Interviewer: What surface of the target does the binder cover?

Designer: The target is a retroviral-like aspartic protease family protein from Chloroflexota. A 63-residue minibinder threads an extended segment past its loops and along a strand edge, while two helices cover an adjoining patch of nonpolar and charged side chains. Every structure and every shift in binding here is a computer prediction, with nothing measured.

Interviewer: The target sequence is: MTPYSTEFDPPAAVVQIQVAGVVHTRPRVTISAILDTGADLTAVPETLAERLDLYPTERMAIEDVNGQTTIAHTYMVRLRIANKTISEHKVLLTGLDFGIIGHDLLNTFYVLLNGPESTFEMAETPSSY

The starting binder is: KKKLFSLSFRVYPVSDAQSPESEEEFREVLRFFLRRAEKAAKAGDEEAALVIIFYFLKFLSSQ

Modelled complex:
Amino acid sequence: MTPYSTEFDPPAAVVQIQVAGVVHTRPRVTISAILDTGADLTAVPETLAERLDLYPTERMAIEDVNGQTTIAHTYMVRLRIANKTISEHKVLLTGLDFGIIGHDLLNTFYVLLNGPESTFEMAETPSSY
Amino acid sequence: KKKLFSLSFRVYPVSDAQSPESEEEFREVLRFFLRRAEKAAKAGDEEAALVIIFYFLKFLSSQ
């Protein structure tokens, strides 16, 4: 069981992820990313696009909680998350300084959010409860 | 300590728009890919040039 991060208030389930571009294997950047069951796609800080020379892929419409829509591209990254390496993954860019793990990635793991204990698990195999 | 109102969002495909803004944005992305592929090829980095071209073709097929 991993404790929630108190860098957030209220505390939140946060993982460390490695992000790299897909043309070259270096550089790689480690960032904190919040588990977000309200997000359709994973996002990484926009400052990584230049630092990692990220390449755009799809053009998407993004609708926020207020029904406001903006247009942005996804970018291709290499990710390491929860001991899993994903050689190609499409992500959005965010103006925040931390990442957002959306349903695109969450749906590939067994995730347990233990609110009363402020702990979580994220694994490729089921946890014993 | 970070306090967040909401990080919830939905994502939808965009149909091809023919507005002047979307056309210029598309041309900028094309120049971005071509410039980098050319740079890699001129440097003799054939592997990087091929990877860039591969992602360029994927970008085009997604438009």

Each variant changes the running best and is compared with it. True or false: K3→V, replacing a lysine that forms a salt bridge with target D9, strengthens predicted binding.

Designer: False; predicted binding is essentially unchanged, so the lysine stays. Valine only grazes D9, which suggests this salt bridge near the chain's end contributes little.

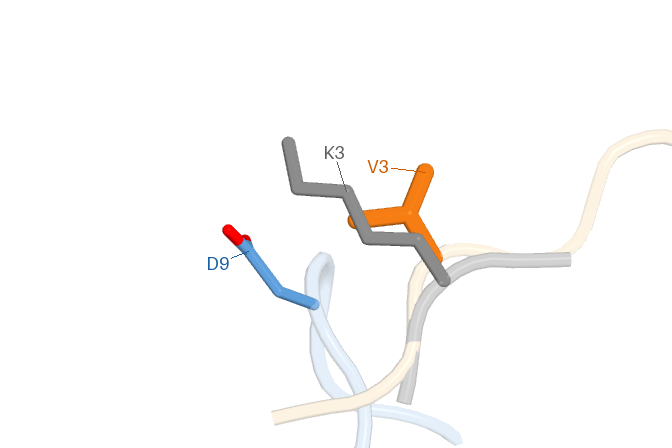
K3→V beside target D9, with the old side chain gray, the new one orange and target residues blue. Each close-up shows one of several predicted models, with close polar atoms joined by dashes; only those that persist from model to model count as bonds in the text.

Interviewer: Binder S6 rests against target V65. What happens to binding with S6→P?

Designer: Nothing really; the prediction is roughly level, and serine stays. Proline still meets V65, while binder L4 loses target F98. The loop seems to tolerate a rigid residue without profiting from it.

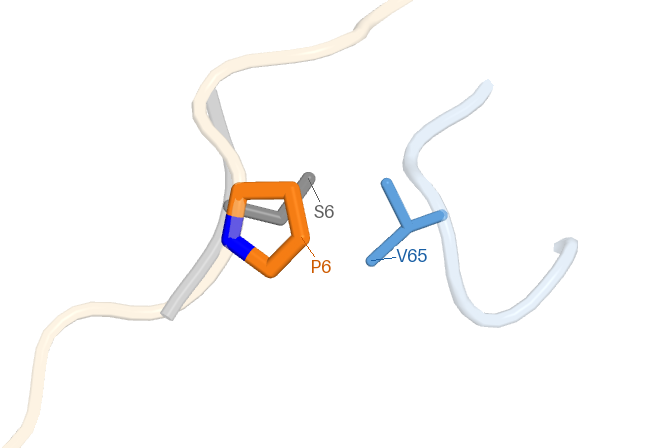
S6→P beside target V65.

Interviewer: In the first helix, binder R36 pairs with target D53 and leans on target Y55. Would the R36→I variant bind less well than the running best?

Designer: Yes, less well by prediction, and it is dropped. The binder has no reliable placement, so I can't describe new contacts. Plausibly the site needs a long, positive side chain to reach the aspartate.

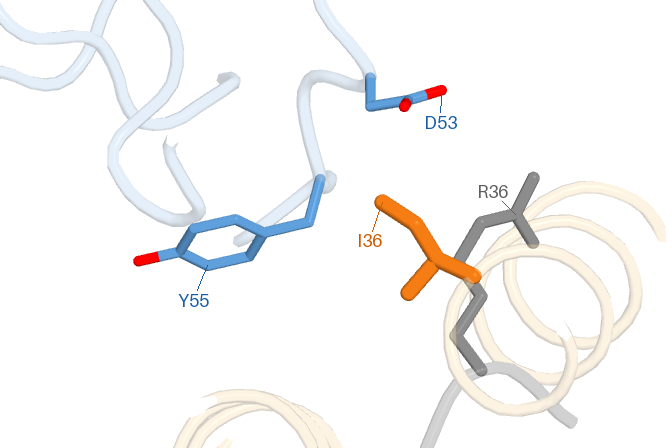
R36→I with target D53 and Y55.

Interviewer: Binder R10 has a salt bridge to target D40 and a backbone hydrogen bond to target E63. True or false: R10→A strengthens predicted binding.

Designer: False; computed binding holds about steady, and arginine stays. Alanine loses the salt bridge but keeps the backbone bond. Binder L7 and V11 shed some nonpolar contacts, while K1 and K3 gain hydrogen bonds. The backbone may matter more than the charge here.

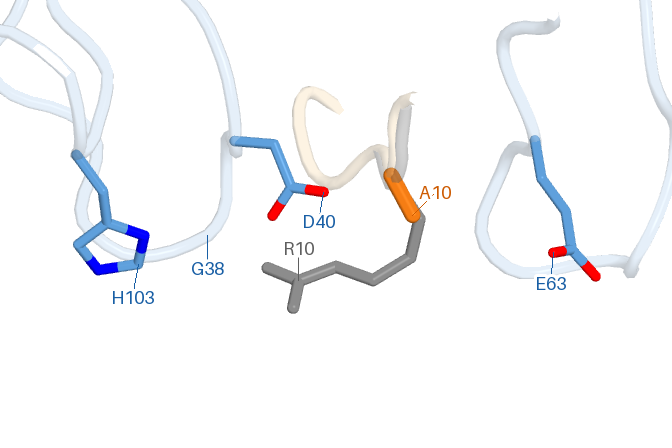
R10→A with target G38, D40, E63 and H103.

Interviewer: Binder V29, in the first helix, touches target P56. What happens with V29→I?

Designer: Predicted binding improves, and this becomes the running best. Isoleucine keeps P56 and also reaches target H73. Its extra carbon probably fills space that valine leaves open.

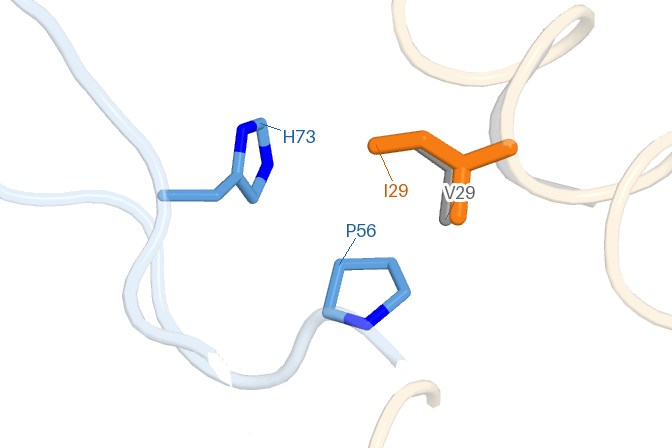
V29→I with target P56 and H73.

Interviewer: Binder L4 lies against target F8 and F98. Would L4→P bind less well?

Designer: No, it is expected to bind about as well, and leucine stays. Proline holds F8 and gives up F98, so that contact appears dispensable.

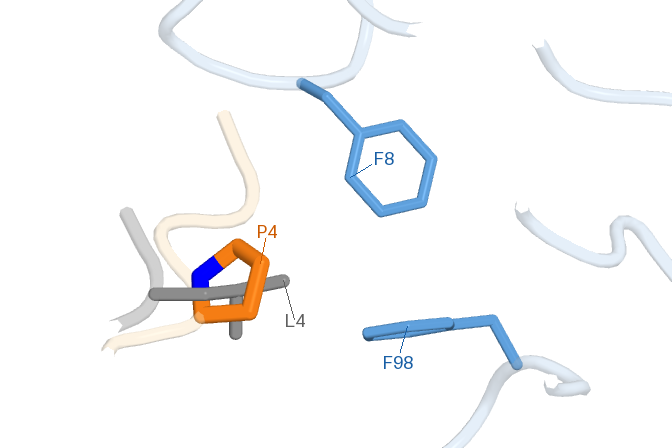
L4→P with target F8 and F98.

Interviewer: Back to binder K3 and its salt bridge with target D9. True or false: K3→R strengthens predicted binding.

Designer: False; the prediction hardly moves, so it isn't adopted. Arginine keeps the charge yet only brushes D9. As with valine, weakening this contact seems to cost little.

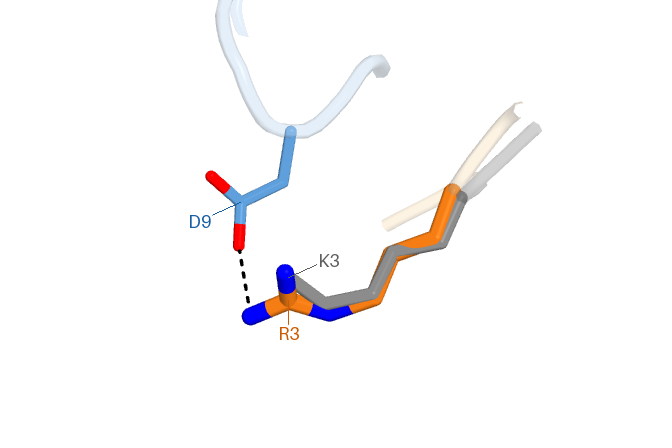
K3→R beside target D9.

Interviewer: Binder Y12 hydrogen-bonds to target E63 and, backbone to backbone, to target A61. Binder E38 has no lasting target contact. What happens with Y12→P + E38→R?

Designer: Predicted binding gets weaker, the binder's position becomes uncertain, and both changes are discarded. Proline lacks the backbone NH used in strand pairing, making it the natural suspect, but the charge reversal isn't tested separately.

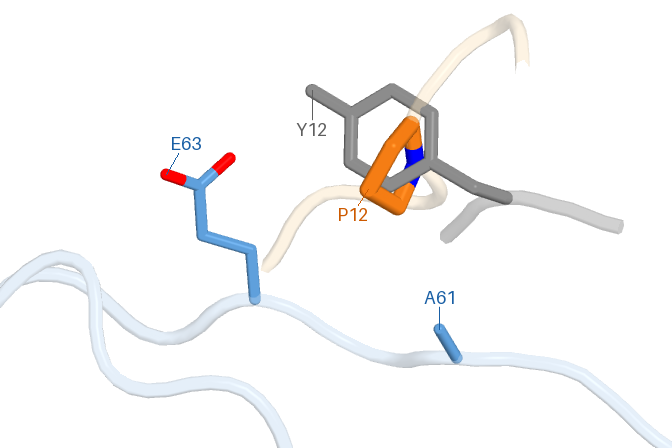
Y12→P with target A61 and E63.

Interviewer: Binder S22 grazes target R59, binder E25 pairs with R59 and hydrogen-bonds to target H73, and binder F33 lies against target Y55 and P56. Would S22→D + E25→I + F33→Y bind less well?

Designer: No, it is predicted to bind better, and all three carry forward. Tyrosine keeps the ring contacts and adds a hydrogen bond to the backbone of P56. D22 only skims R59, I25 only skims H73, and E25's salt bridge is gone. Binder L7 and Q63 also lose contacts. The new hydrogen bond may help, but no change can be credited alone.

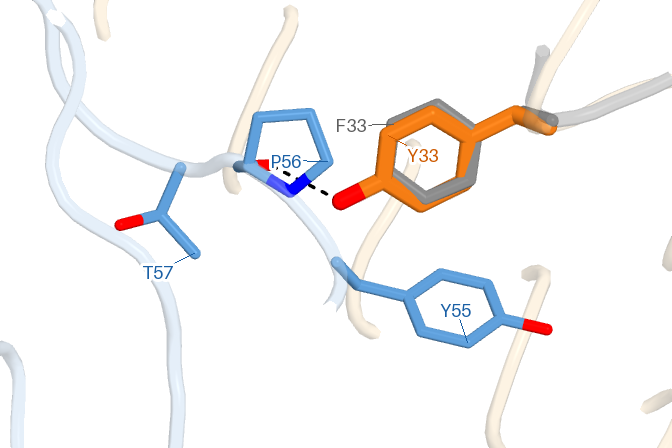
F33→Y with target Y55, P56 and T57.

Interviewer: Binder K1 touches target D9, binder S8 touches target G38, and binder S62 touches target E58. True or false: K1→S + S8→M + S62→K strengthens predicted binding.

Designer: False; modelled binding is much the same, and none is kept. S1 hydrogen-bonds to the backbone of target T6, M8 adds target V65, and K62 forms a salt bridge with E58. These contacts don't explain the flat result.

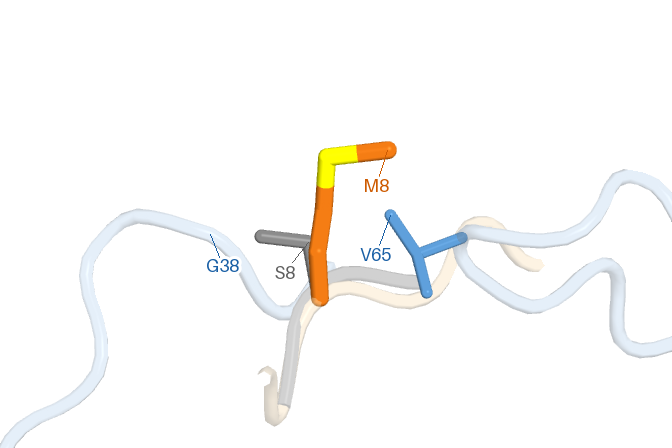
S8→M with target G38 and V65.

Interviewer: Binder K2 makes backbone bonds to target E7 and D9, lies against F8 and F98, and pairs with D97. Binder S8 meets target G38. Binder V11 bonds to target D40 through its backbone and touches L41 and M60. What happens with K2→L + S8→Y + V11→K?

Designer: Computed binding weakens, so the set is dropped. L2 has no persistent contact, and binder K1, K3 and L4 lose contacts too. Y8 shifts to target D64 and V65, while K11 keeps its backbone bond but brings a charge beside nonpolar L41 and M60. The loosened tail or that charge could be responsible, though the changes can't be separated.

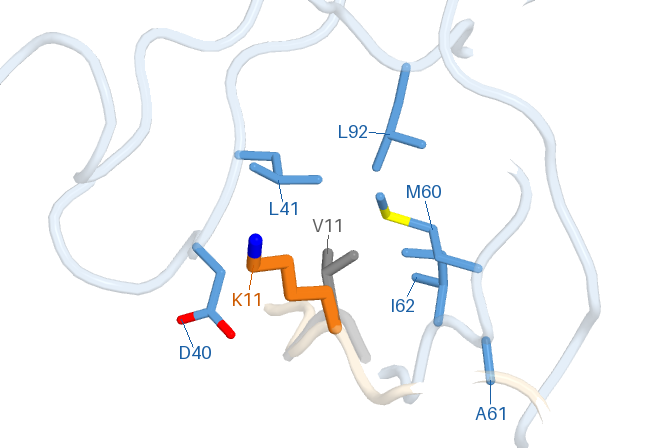
V11→K with target D40, L41, M60 and neighboring residues.

Interviewer: Binder F54, in the second helix, has no consistent contact with the target. Would F54→R bind less well?

Designer: No, the prediction is better, making this the running best. Arginine forms a salt bridge with target E88, which binder K58 gives up. K58 and binder Y55 now touch target T57, and binder F59 reaches target H73. Supplying the charge from position 54 may let the helix settle more snugly.

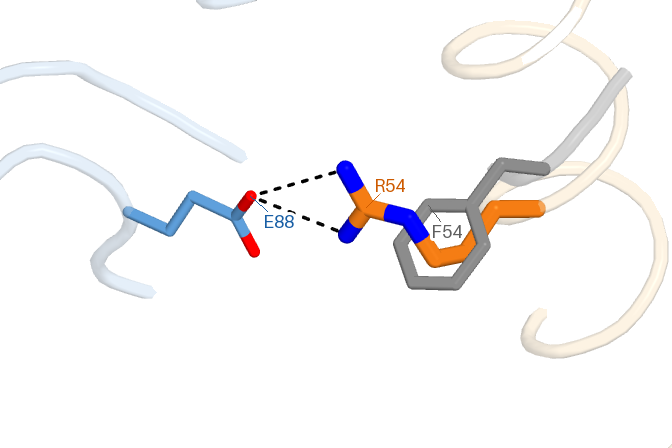
F54→R beside target E88.

Interviewer: Binder F9 makes backbone bonds to target G38 and D40, with its ring among A39, L41, I62, L92 and I100. True or false: F9→K strengthens predicted binding.

Designer: False; predicted binding falls, and phenylalanine stays. Lysine preserves the backbone bonds, but of that pocket it touches only I62. Replacing a well-fitted ring with a charge in such greasy surroundings is the likely cost.

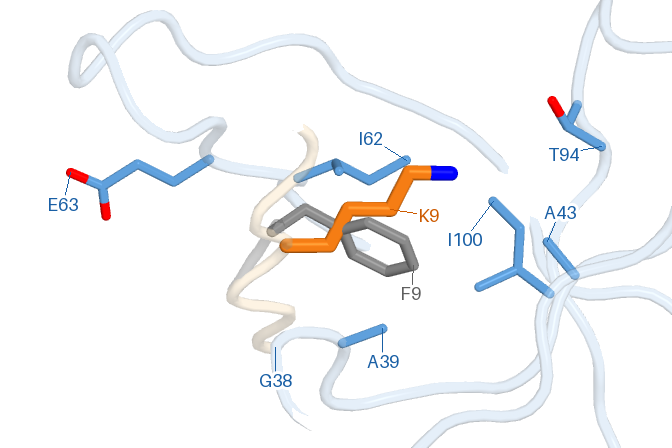
F9→K with target G38, A39, I62, I100 and nearby residues.

Interviewer: Binder R36 still contacts target D53 and Y55. The binder's own Y55 touches target V22, T57 and M76 and hydrogen-bonds to E88. What happens with R36→K + Y55→L?

Designer: Binding is predicted to improve, and both are kept. Lysine preserves the D53 salt bridge, consistent with isoleucine faring worse there. Leucine gives up E88 but keeps the other neighbors and adds target Y55. Binder D45 gains a hydrogen bond to target H24, binder V51 reaches V22, and binder K58 reaches M76. A smaller nonpolar residue may seat the helix better, though neither change is isolated.

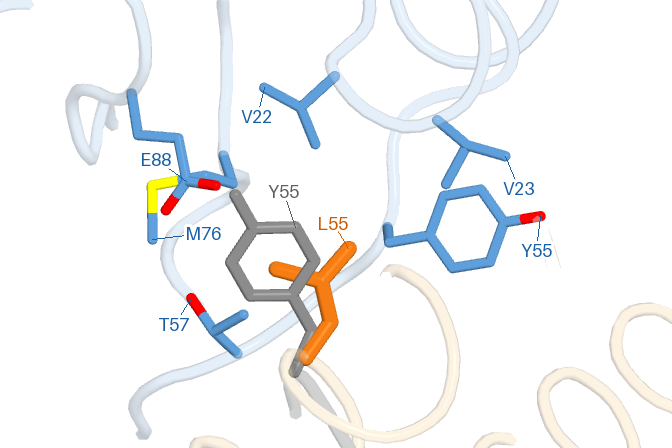
Binder Y55→L with target V22, V23, Y55, T57, M76 and E88.

Interviewer: Binder S8 sits by target G38, and binder K58 lies along target T57 and M76. Would S8→T + K58→L bind less well?

Designer: No, about as well in the prediction, and neither is adopted. Threonine keeps G38, leucine keeps only T57, and binder L55 loses T57. The added nonpolar character seems to find nothing new to cover.

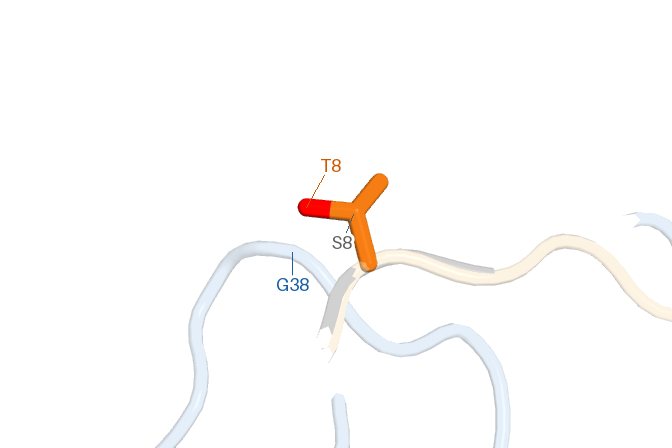
S8→T beside target G38.

Interviewer: Binder K3 still pairs with target D9, and binder F59 touches target T57 and H73. True or false: K3→E + F59→W strengthens predicted binding.

Designer: False; predicted binding is essentially unchanged, so the running best stands. Glutamate scarcely meets D9, tryptophan keeps T57 but loses H73, and binder L4 and S6 lose contacts. The larger ring brings no evident gain.

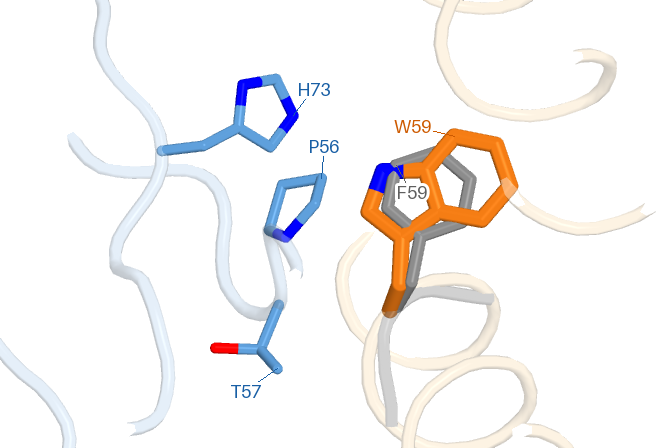
F59→W with target P56, T57 and H73.

Interviewer: Which design is best overall?

Designer: It carries S22→D + E25→I + V29→I + F33→Y + R36→K + F54→R + Y55→L. It is predicted to bind far better than the start, with a confidently modelled interface in which binder D22 now forms a salt bridge with target R59.

Its sequence is: KKKLFSLSFRVYPVSDAQSPEDEEIFREILRFYLRKAEKAAKAGDEEAALVIIRLFLKFLSSQ

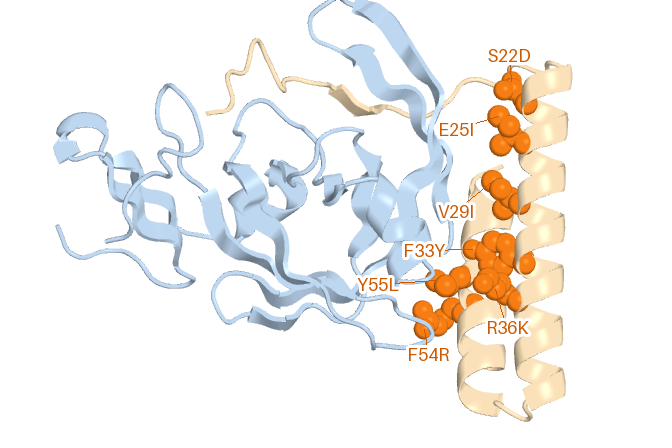
The final complex, with the target pale blue, the binder pale orange and side chains that differ from the start as orange spheres.

Interviewer: What does this target want from a binder?

Designer: The predictions favor an aromatic ring at binder position 9, in the pocket around target L41, I62 and I100, followed by a strand whose backbone bonds to target D40, A61 and E63. In the first helix, they favor isoleucine at 29 against target P56 and H73, and a long positive side chain at 36 for target D53. In the second, they favor arginine at 54 for target E88. Tyrosine at 33, bonding to the backbone of target P56, and leucine at 55, by target V22 and M76, also look suitable, though each comes with other changes.

Binder positions 3, 4, 6 and 10 tolerate the substitutions tried. The predictions argue against a charge at 9 or a short nonpolar residue at 36. Less certainly, since these come from combined changes, they argue against proline at 12, a charge at 11 and losing the lysine at 2.